The target is a cupin domain protein from Lentisphaerota, possibly one domain of a longer chain: MLKKSTESRLEVRNNVRGGSGDAAFHHIWSKGTELNPNMRLCARIVLEPGCSIGYHIHEKEDEIYYILSGTAETGDNGEVRVLHPGDSTLTRSGEGHSILCKGPEKLEILAVIVAYS

The starting design is a 75-residue minibinder: GKEEELKKKLLKLNKKYGKKLPKAGEVAFNLYMKLTYHAPDALKFLASYDFKSNKEGKKFYKKAEKLVKKVLKLQ

The two are predicted to dock like this:
């Protein structure tokens, strides 16, 4: 199966997980119709400066963030770190994370969620 | 400084509650971020969660509220 970038499904969510502002989810592949049932998210997420996905703890799933462009501030298991393009995080069951666009450029990340079962 | 010291206590609450009361751990970190970026809604955000129906939740709420109020006085 193949999709062009112009065919991704846009979903804009506000205050995701107690974060600030909007997060634009460009779903590369949609769960429930295209993805394997254990793949719960495969999206390019765009955050404007100061926007964030708030700190949340995962249960029985892994989440990967991969930085495509811009500068991120992550809470990685409660530790504040700065990430640049090419950097990534893996958050596993019982672990928590957040991500914020530091700016001045918008933040673009690839996000993938895989459930354990 | 004093403001940074107080905000870092919210990070300590995040670690303290992360497993035994995950929602409190989440809120603690998000309060740290709201205060760091001067979001106007830190107290309202904290109040939007029900921590007062649980003994551990009450302890967390009292500590978090006190820290948020102290930081806001310094800003």
């Amino acid at each position: 199966m193949l999709k062009k970038s112009t065919e991704s499904r846009l979903e804009v969510r506000n205050n995701v997980r107690g974060g600030s502002g909007d997060a634009a989810f460009h779903h590369i592949w949609s769960k429930g119709t295209e993805l394997n049932p254990n793949m719960r998210l495969c999206a390019r997420i765009v955050l404007e400066p100061g926007c964030s996905i708030g700190y949340h703890i995962h249960e029985k799933e892994d989440e990967i963030y991969y930085i495509l462009s811009g500068t991120a501030e992550t809470g990685d298991n409660g530790e504040v770190r700065v990430l640049h393009p090419g950097d990534s995080t893996l958050t596993r069951s019982g672990e928590g994370h957040s991500i914020l666009c530091k700016g001045p450029e918008k933040l673009e990340i690839l996000a993938v969620i895989v459930a354990y079962s | 400084g004093k403001e940074e010291e107080l905000k870092k206590k919210l990070l300590k609450l995040n670690k303290k509650y992360g497993k035994k009361l995950p929602k409190a751990g989440e809120v603690a970190f998000n309060l740290y971020m709201k205060l760091t970026y001067h979001a106007p809604d830190a107290l309202k955000f904290l109040a939007s969660y029900d921590f007062k129906s649980n003994k551990e939740g009450k302890k967390f709420y009292k500590k978090a509220e006190k820290l948020v109020k102290k930081v806001l006085k310094l800003q």

The site combines target strand residues, including I57, E73, V80 and L100, with loops carrying R17 to S20, Y55 and G78. The binder meets it mainly through helix 2, flanked by helices 1 and 3. Every structure and binding outcome here comes from prediction, not measurement. Each variant is built on the reference, the best design so far, and compared with it.

## Variant 1: F29Y + N30Q

In the F29Y + N30Q variant, the predicted interaction with the target is greatly weakened. In the reference, these helix 2 neighbours both touch target Y55, and N30 hydrogen bonds to the backbone of target R17 and Y55. The larger pair yields no reliable pose, and neither mutation can be singled out.

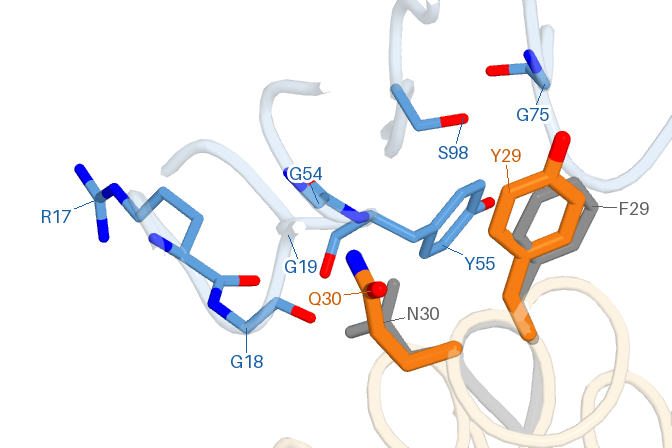
F29Y + N30Q laid onto the reference pose near target R17, G54 and Y55, with old side chains gray, new ones orange and target residues blue. Throughout, dashed lines are the polar contacts of just the one model drawn; the text counts only contacts that most of the models share.

## Variant 2: F29M

Should F29M be adopted, the target is expected to be held far more weakly. The phenylalanine lies against target Y55, G75, G78 and V80, whereas methionine keeps only Y55 and G78. New contacts elsewhere do not compensate, suggesting that this patch needs the coverage a broad ring provides.

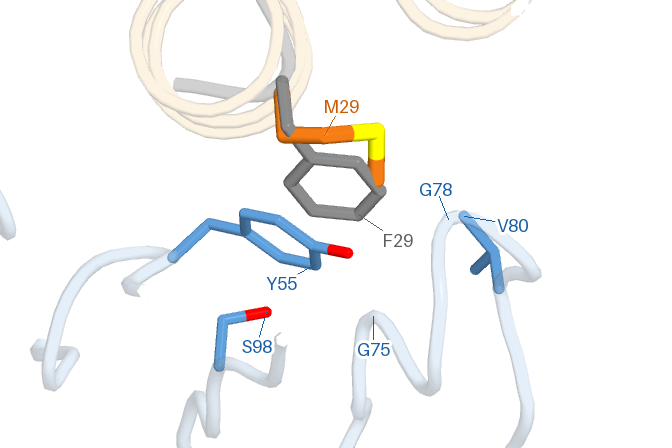
F29M with target Y55, G75, G78 and V80.

## Variant 3: A39P

Introduced into the binder, A39P improves the predicted affinity. Neither residue at this helix 3 position steadily touches the target, but the binder's adjacent H38 gains contacts with target S20 and G50, including a hydrogen bond to the G50 backbone. Proline's rigidity may help position that loop. This becomes the reference.

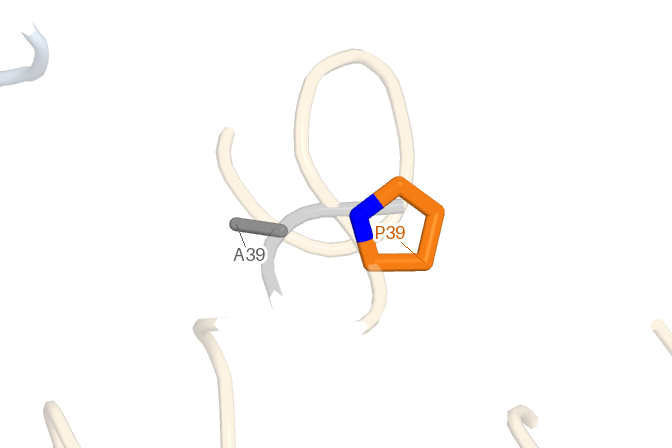
A39P, with no target residue close enough to draw.

## Variant 4: E26L + F29V

With E26L + F29V, the modelled interaction is much weaker, and the pose is uncertain. Leucine cannot reproduce the side-chain hydrogen bond from binder E26 to the target I57 backbone, and valine offers far less surface than F29. Either loss could matter.

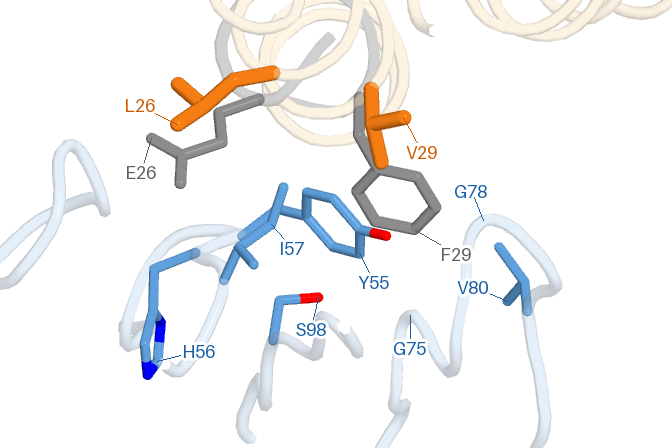
E26L + F29V with target Y55, H56, I57 and V80.

## Variant 5: G25M

Adopting G25M is predicted to loosen the hold considerably. The helix 2 glycine makes no steady contact. Methionine reaches target I57, but the salt bridge from binder K15 to target E79 disappears, so the added bulk may shift how the binder sits.

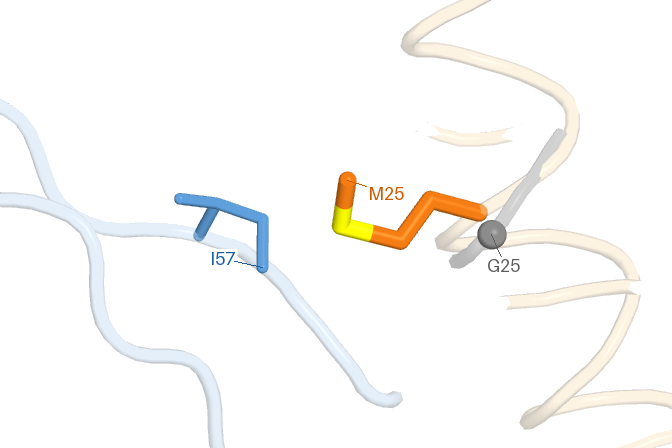
G25M beside target I57.

## Variant 6: K15A

K15A gives a severely compromised predicted affinity. Alanine on helix 1 cannot pair with target E79 and only grazes N77 and G78. Binder E26 also loses its packing on target I57, and F29 on G78, suggesting that the lysine helps align this reference.

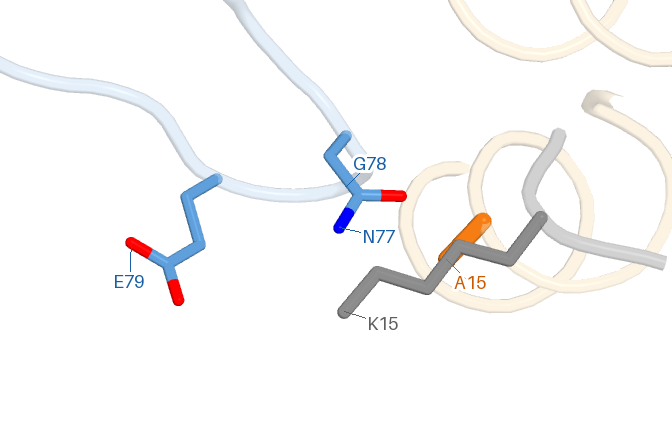
K15A with target N77, G78 and E79.

## Variant 7: N14A + F29M

In the N14A + F29M variant, the computed interaction is sharply weakened. Binder N14 only brushes target Y55 and G78, and alanine has no steady contact. M29 loses target V80. Since F29M already fared poorly alone, the effect of N14A is unclear.

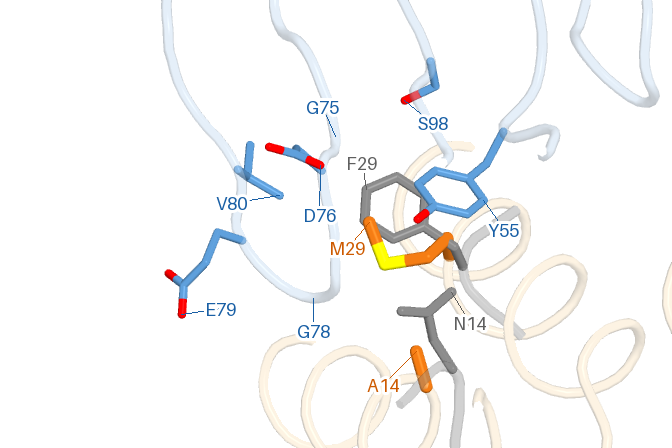
N14A + F29M with target Y55, G75, G78 and V80.

## Variant 8: F29I

With F29I, the target is expected to be held much more weakly, and no dependable pose emerges. Isoleucine is hydrophobic, but its compact, branched shape probably cannot span target Y55 to V80 as the ring does.

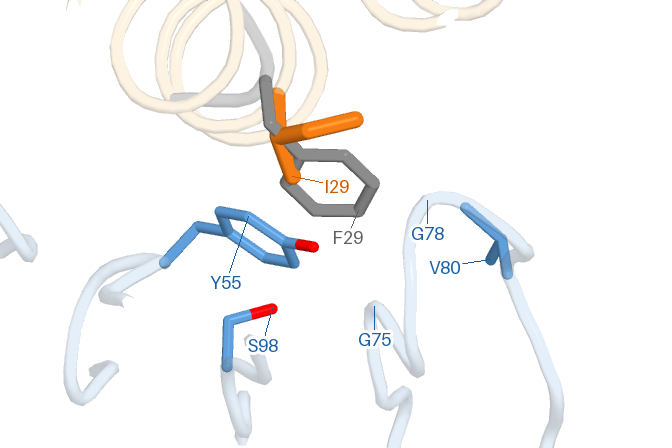
F29I with target Y55, G75, G78 and V80.

## Variant 9: G25M + F29M + M33F

Together, G25M + F29M + M33F greatly reduce the predicted affinity. On helix 2, F33 keeps target E73, gives up L100 and covers G75 and V80, which M29 vacates. M25 meets target Y55, while the binder's K15 salt bridge and E26 hydrogen bond vanish. G25M, harmful alone, may be masking the effect of the other two.

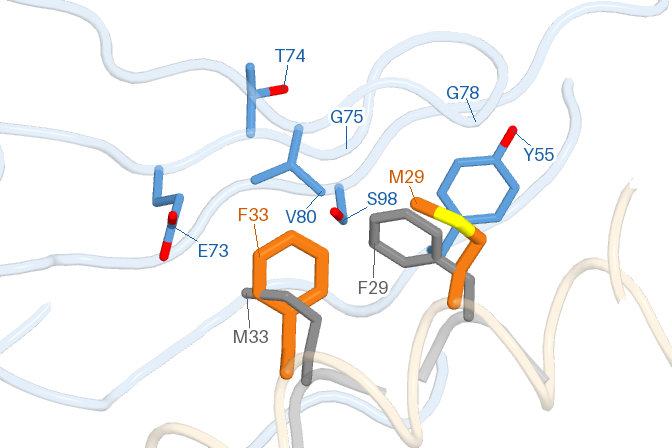
F29M and M33F with target Y55, E73, G75 and V80.

## Variant 10: K34R

In the K34R variant, the predicted interaction is weakened. The helix 2 lysine hydrogen bonds to target S20 and the G19 backbone. Arginine keeps the charge but trades S20 for the G18 backbone, and binder H38 loses its packing on target G50. The smaller lysine tip seems to fit this loop better.

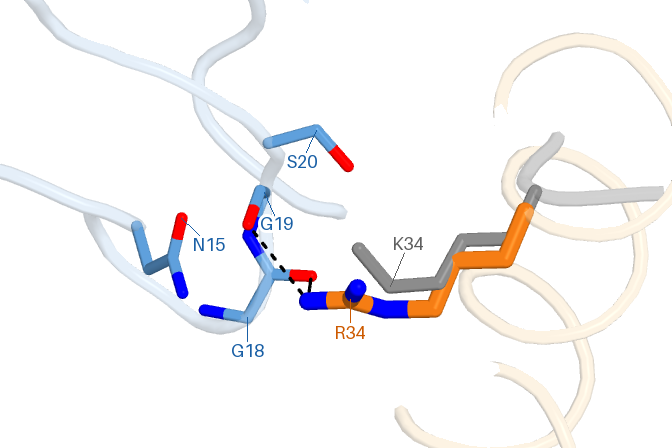
K34R against target G18, G19 and S20.

## Variant 11: N30L

Should N30L be adopted, the modelled hold becomes far weaker, with no trustworthy pose. Asparagine rests on target G54 and Y55 and hydrogen bonds to the Y55 backbone. Leucine is similar in size but nonpolar, so it probably leaves that backbone without a partner.

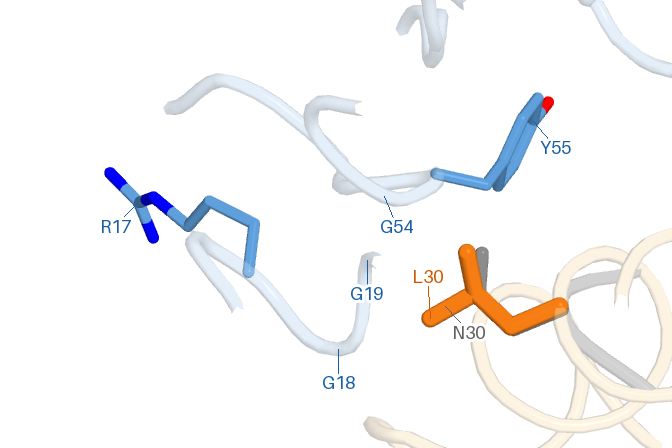
N30L laid onto the reference pose near target R17, G54 and Y55.

## Variant 12: K15I + Y32F + K34D

K15I + Y32F + K34D gives a much poorer predicted affinity and an unresolved pose. Two lysines go at once, one paired with target E79 and one bonded to target G19 and S20. Binder Y32 has only marginal contact with target V80, so the lysines are likelier causes, though none is isolated.

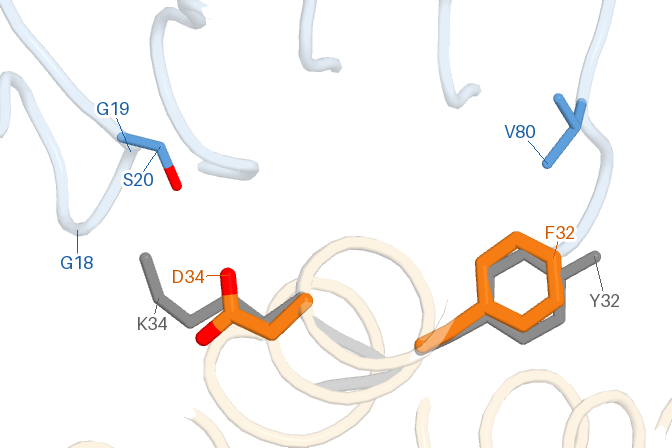
Y32F and K34D with target G18, G19, S20 and V80.

## Variant 13: Y37M

In the Y37M variant, the computed interaction is greatly weakened. The helix 2 tyrosine rests on target L100 and hydrogen bonds to E73. Methionine touches target G50, L100 and K102 but loses that bond. Distant contacts also rearrange, including loss of the binder's K15 salt bridge.

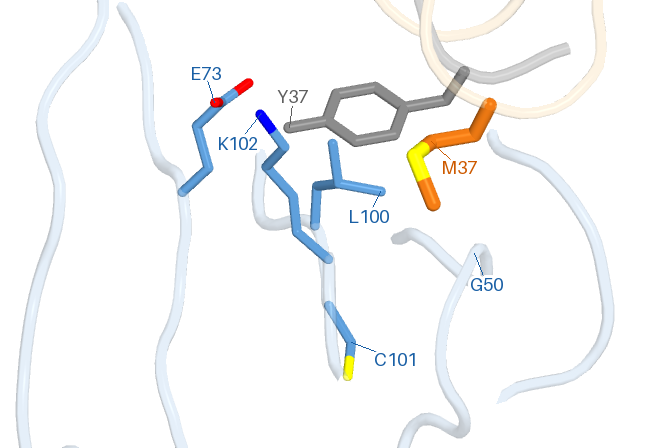
Y37M with target G50, E73, L100 and K102.

## Variant 14: Y37F

Adopting Y37F is predicted to leave the target held far more weakly. The ring still meets target L100, but the hydrogen bond to E73 is gone, as are the binder's K15 salt bridge and H38 packing on target G50. Only a hydroxyl has been removed, which points to that group as an anchor.

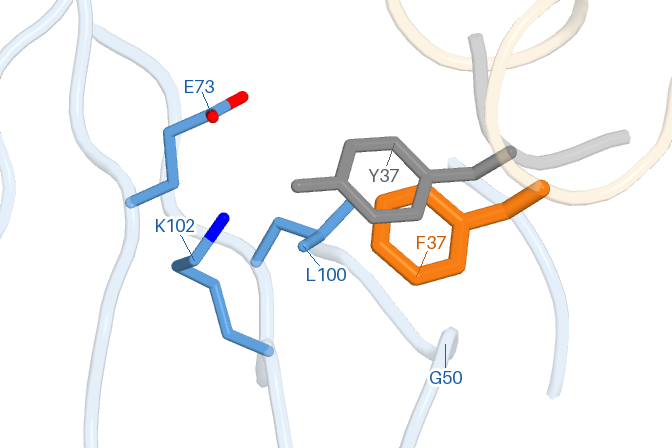
Y37F with target G50, E73 and L100.

## Variant 15: E26F + M33K

Introduced together, E26F + M33K badly compromise the predicted affinity, leaving no convincing pose. Phenylalanine removes the hydrogen bond to the target I57 backbone. Lysine puts a charge where methionine packed on target E73 and L100, and the nearby acid offers no evident rescue.

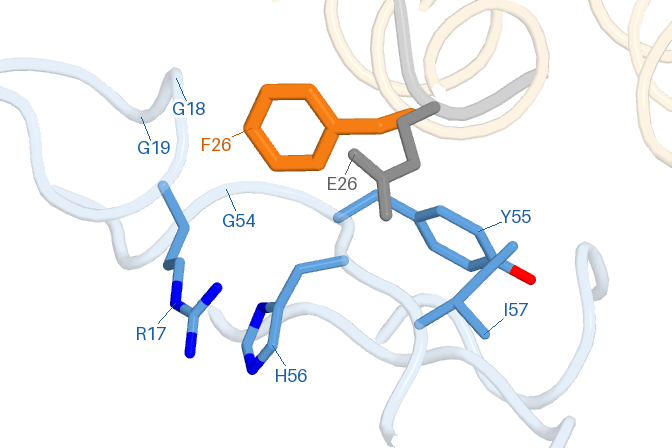
E26F laid onto the reference pose near target Y55, H56 and I57.

## Variant 16: F29M + M33F + D41E

In the F29M + M33F + D41E variant, the predicted interaction is strengthened. M29 keeps target Y55 and G78, while F33 takes over G75 and V80 and retains E73 and L100. On helix 3, the longer E41 hydrogen bonds to target S20, where aspartate had no steady contact.

The ring at 33 plausibly replaces the one lost at 29. Compared with variant 9, however, G25M is absent and D41E is present, so the credit cannot be divided. All three mutations enter the reference.

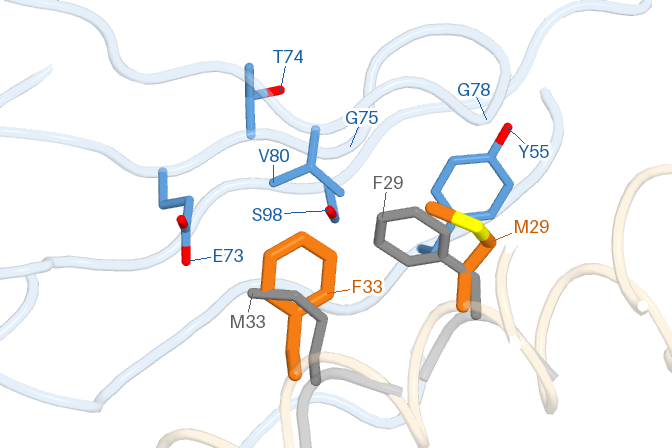
F29M and M33F with target Y55, E73, G75 and V80.

## Variant 17: N14Q + F33M + H38G

With N14Q + F33M + H38G, the expected hold is much weaker and the pose unreliable. Binder N14 contributes little contact, but F33M leaves no ring at either 29 or 33, and glycine removes the histidine that meets target S20 and G50. Both are plausible causes.

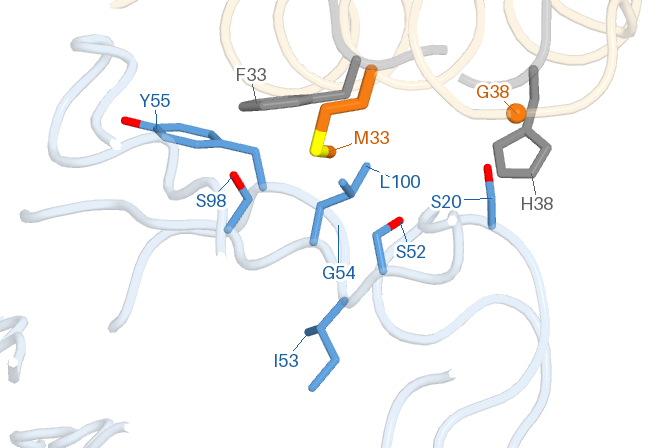
F33M and H38G with target S20, Y55 and L100.

## Variant 18: T36K + P40E

T36K + P40E improves the predicted affinity. Where threonine had no steady contact, K36 on helix 2 forms a salt bridge with target E73, despite the like charge of target K102 nearby. Binder Y37 gains packing on target E73, while F33 loses L100. Position 40 stays out of contact, so the bridge is the visible explanation, though P40E may help indirectly. Both are carried forward.

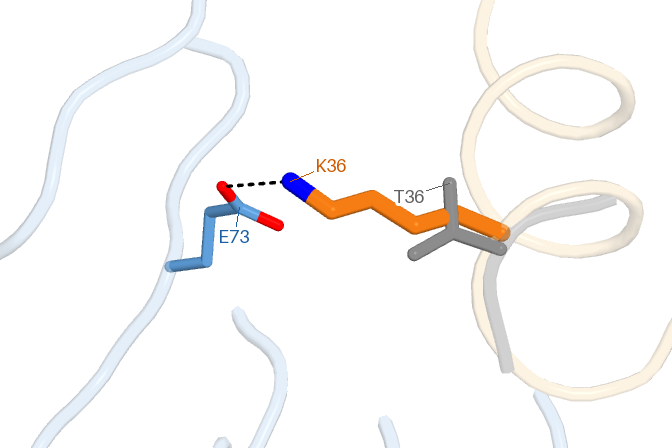
T36K with target E73.

## Variant 19: Y32F + F45R

In the Y32F + F45R variant, the modelled interaction is greatly weakened. Position 32 still touches target V80, and position 45, on helix 3, still touches target G18. The contacts do not explain the drop.

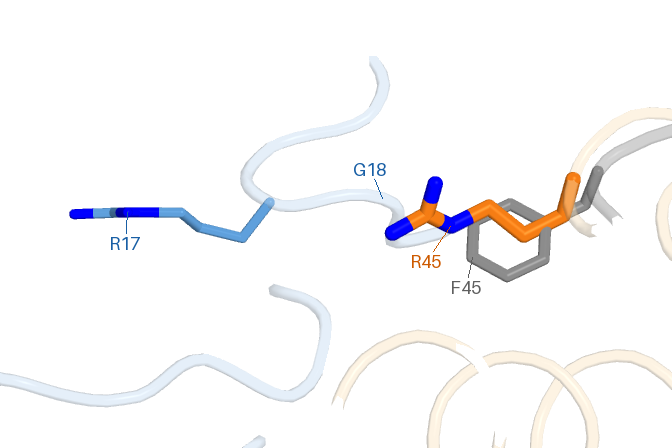
F45R beside target R17 and G18.

## The resulting design

Variant 18 is the best overall, combining F29M + M33F + T36K + A39P + P40E + D41E. It has a confidently modelled interface and is predicted to bind far better than the start.

Its sequence is: GKEEELKKKLLKLNKKYGKKLPKAGEVAMNLYFKLKYHPEEALKFLASYDFKSNKEGKKFYKKAEKLVKKVLKLQ

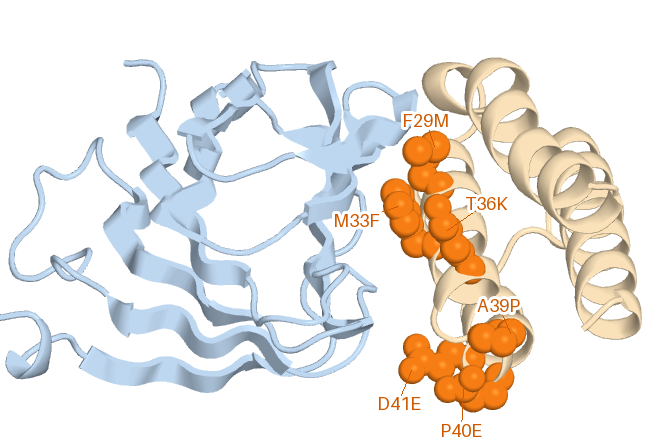
The final complex, with the target pale blue, the binder pale orange and changed side chains as orange spheres.

## What this target wants

The predictions favor a helix 2 that covers target G75 and V80 with an aromatic ring, from either F29 or, in the best design, F33 alongside M29. Around it they favor specific polar groups: N30 for the target Y55 backbone, K34 for target G18 to S20, and the Y37 hydroxyl for target E73. Binder E26 lies along target Y55 to I57, and both variants replacing it with a hydrophobic residue fare poorly, though each has a second mutation.

At the edges, the favored designs keep H38 against target G50, followed by proline, and include K36 for target E73 and E41 for target S20, each gained alongside other mutations. Binder K15 is worth keeping, although its salt bridge is not among the final contacts.

The predictions disfavor bulk at binder position 25, aliphatic residues at both 29 and 33, and nonpolar replacements at 30 or 37. Even conservative swaps such as K34R and Y37F cost predicted affinity, so the placement of a hydrogen bond appears to matter as much as the general type of side chain.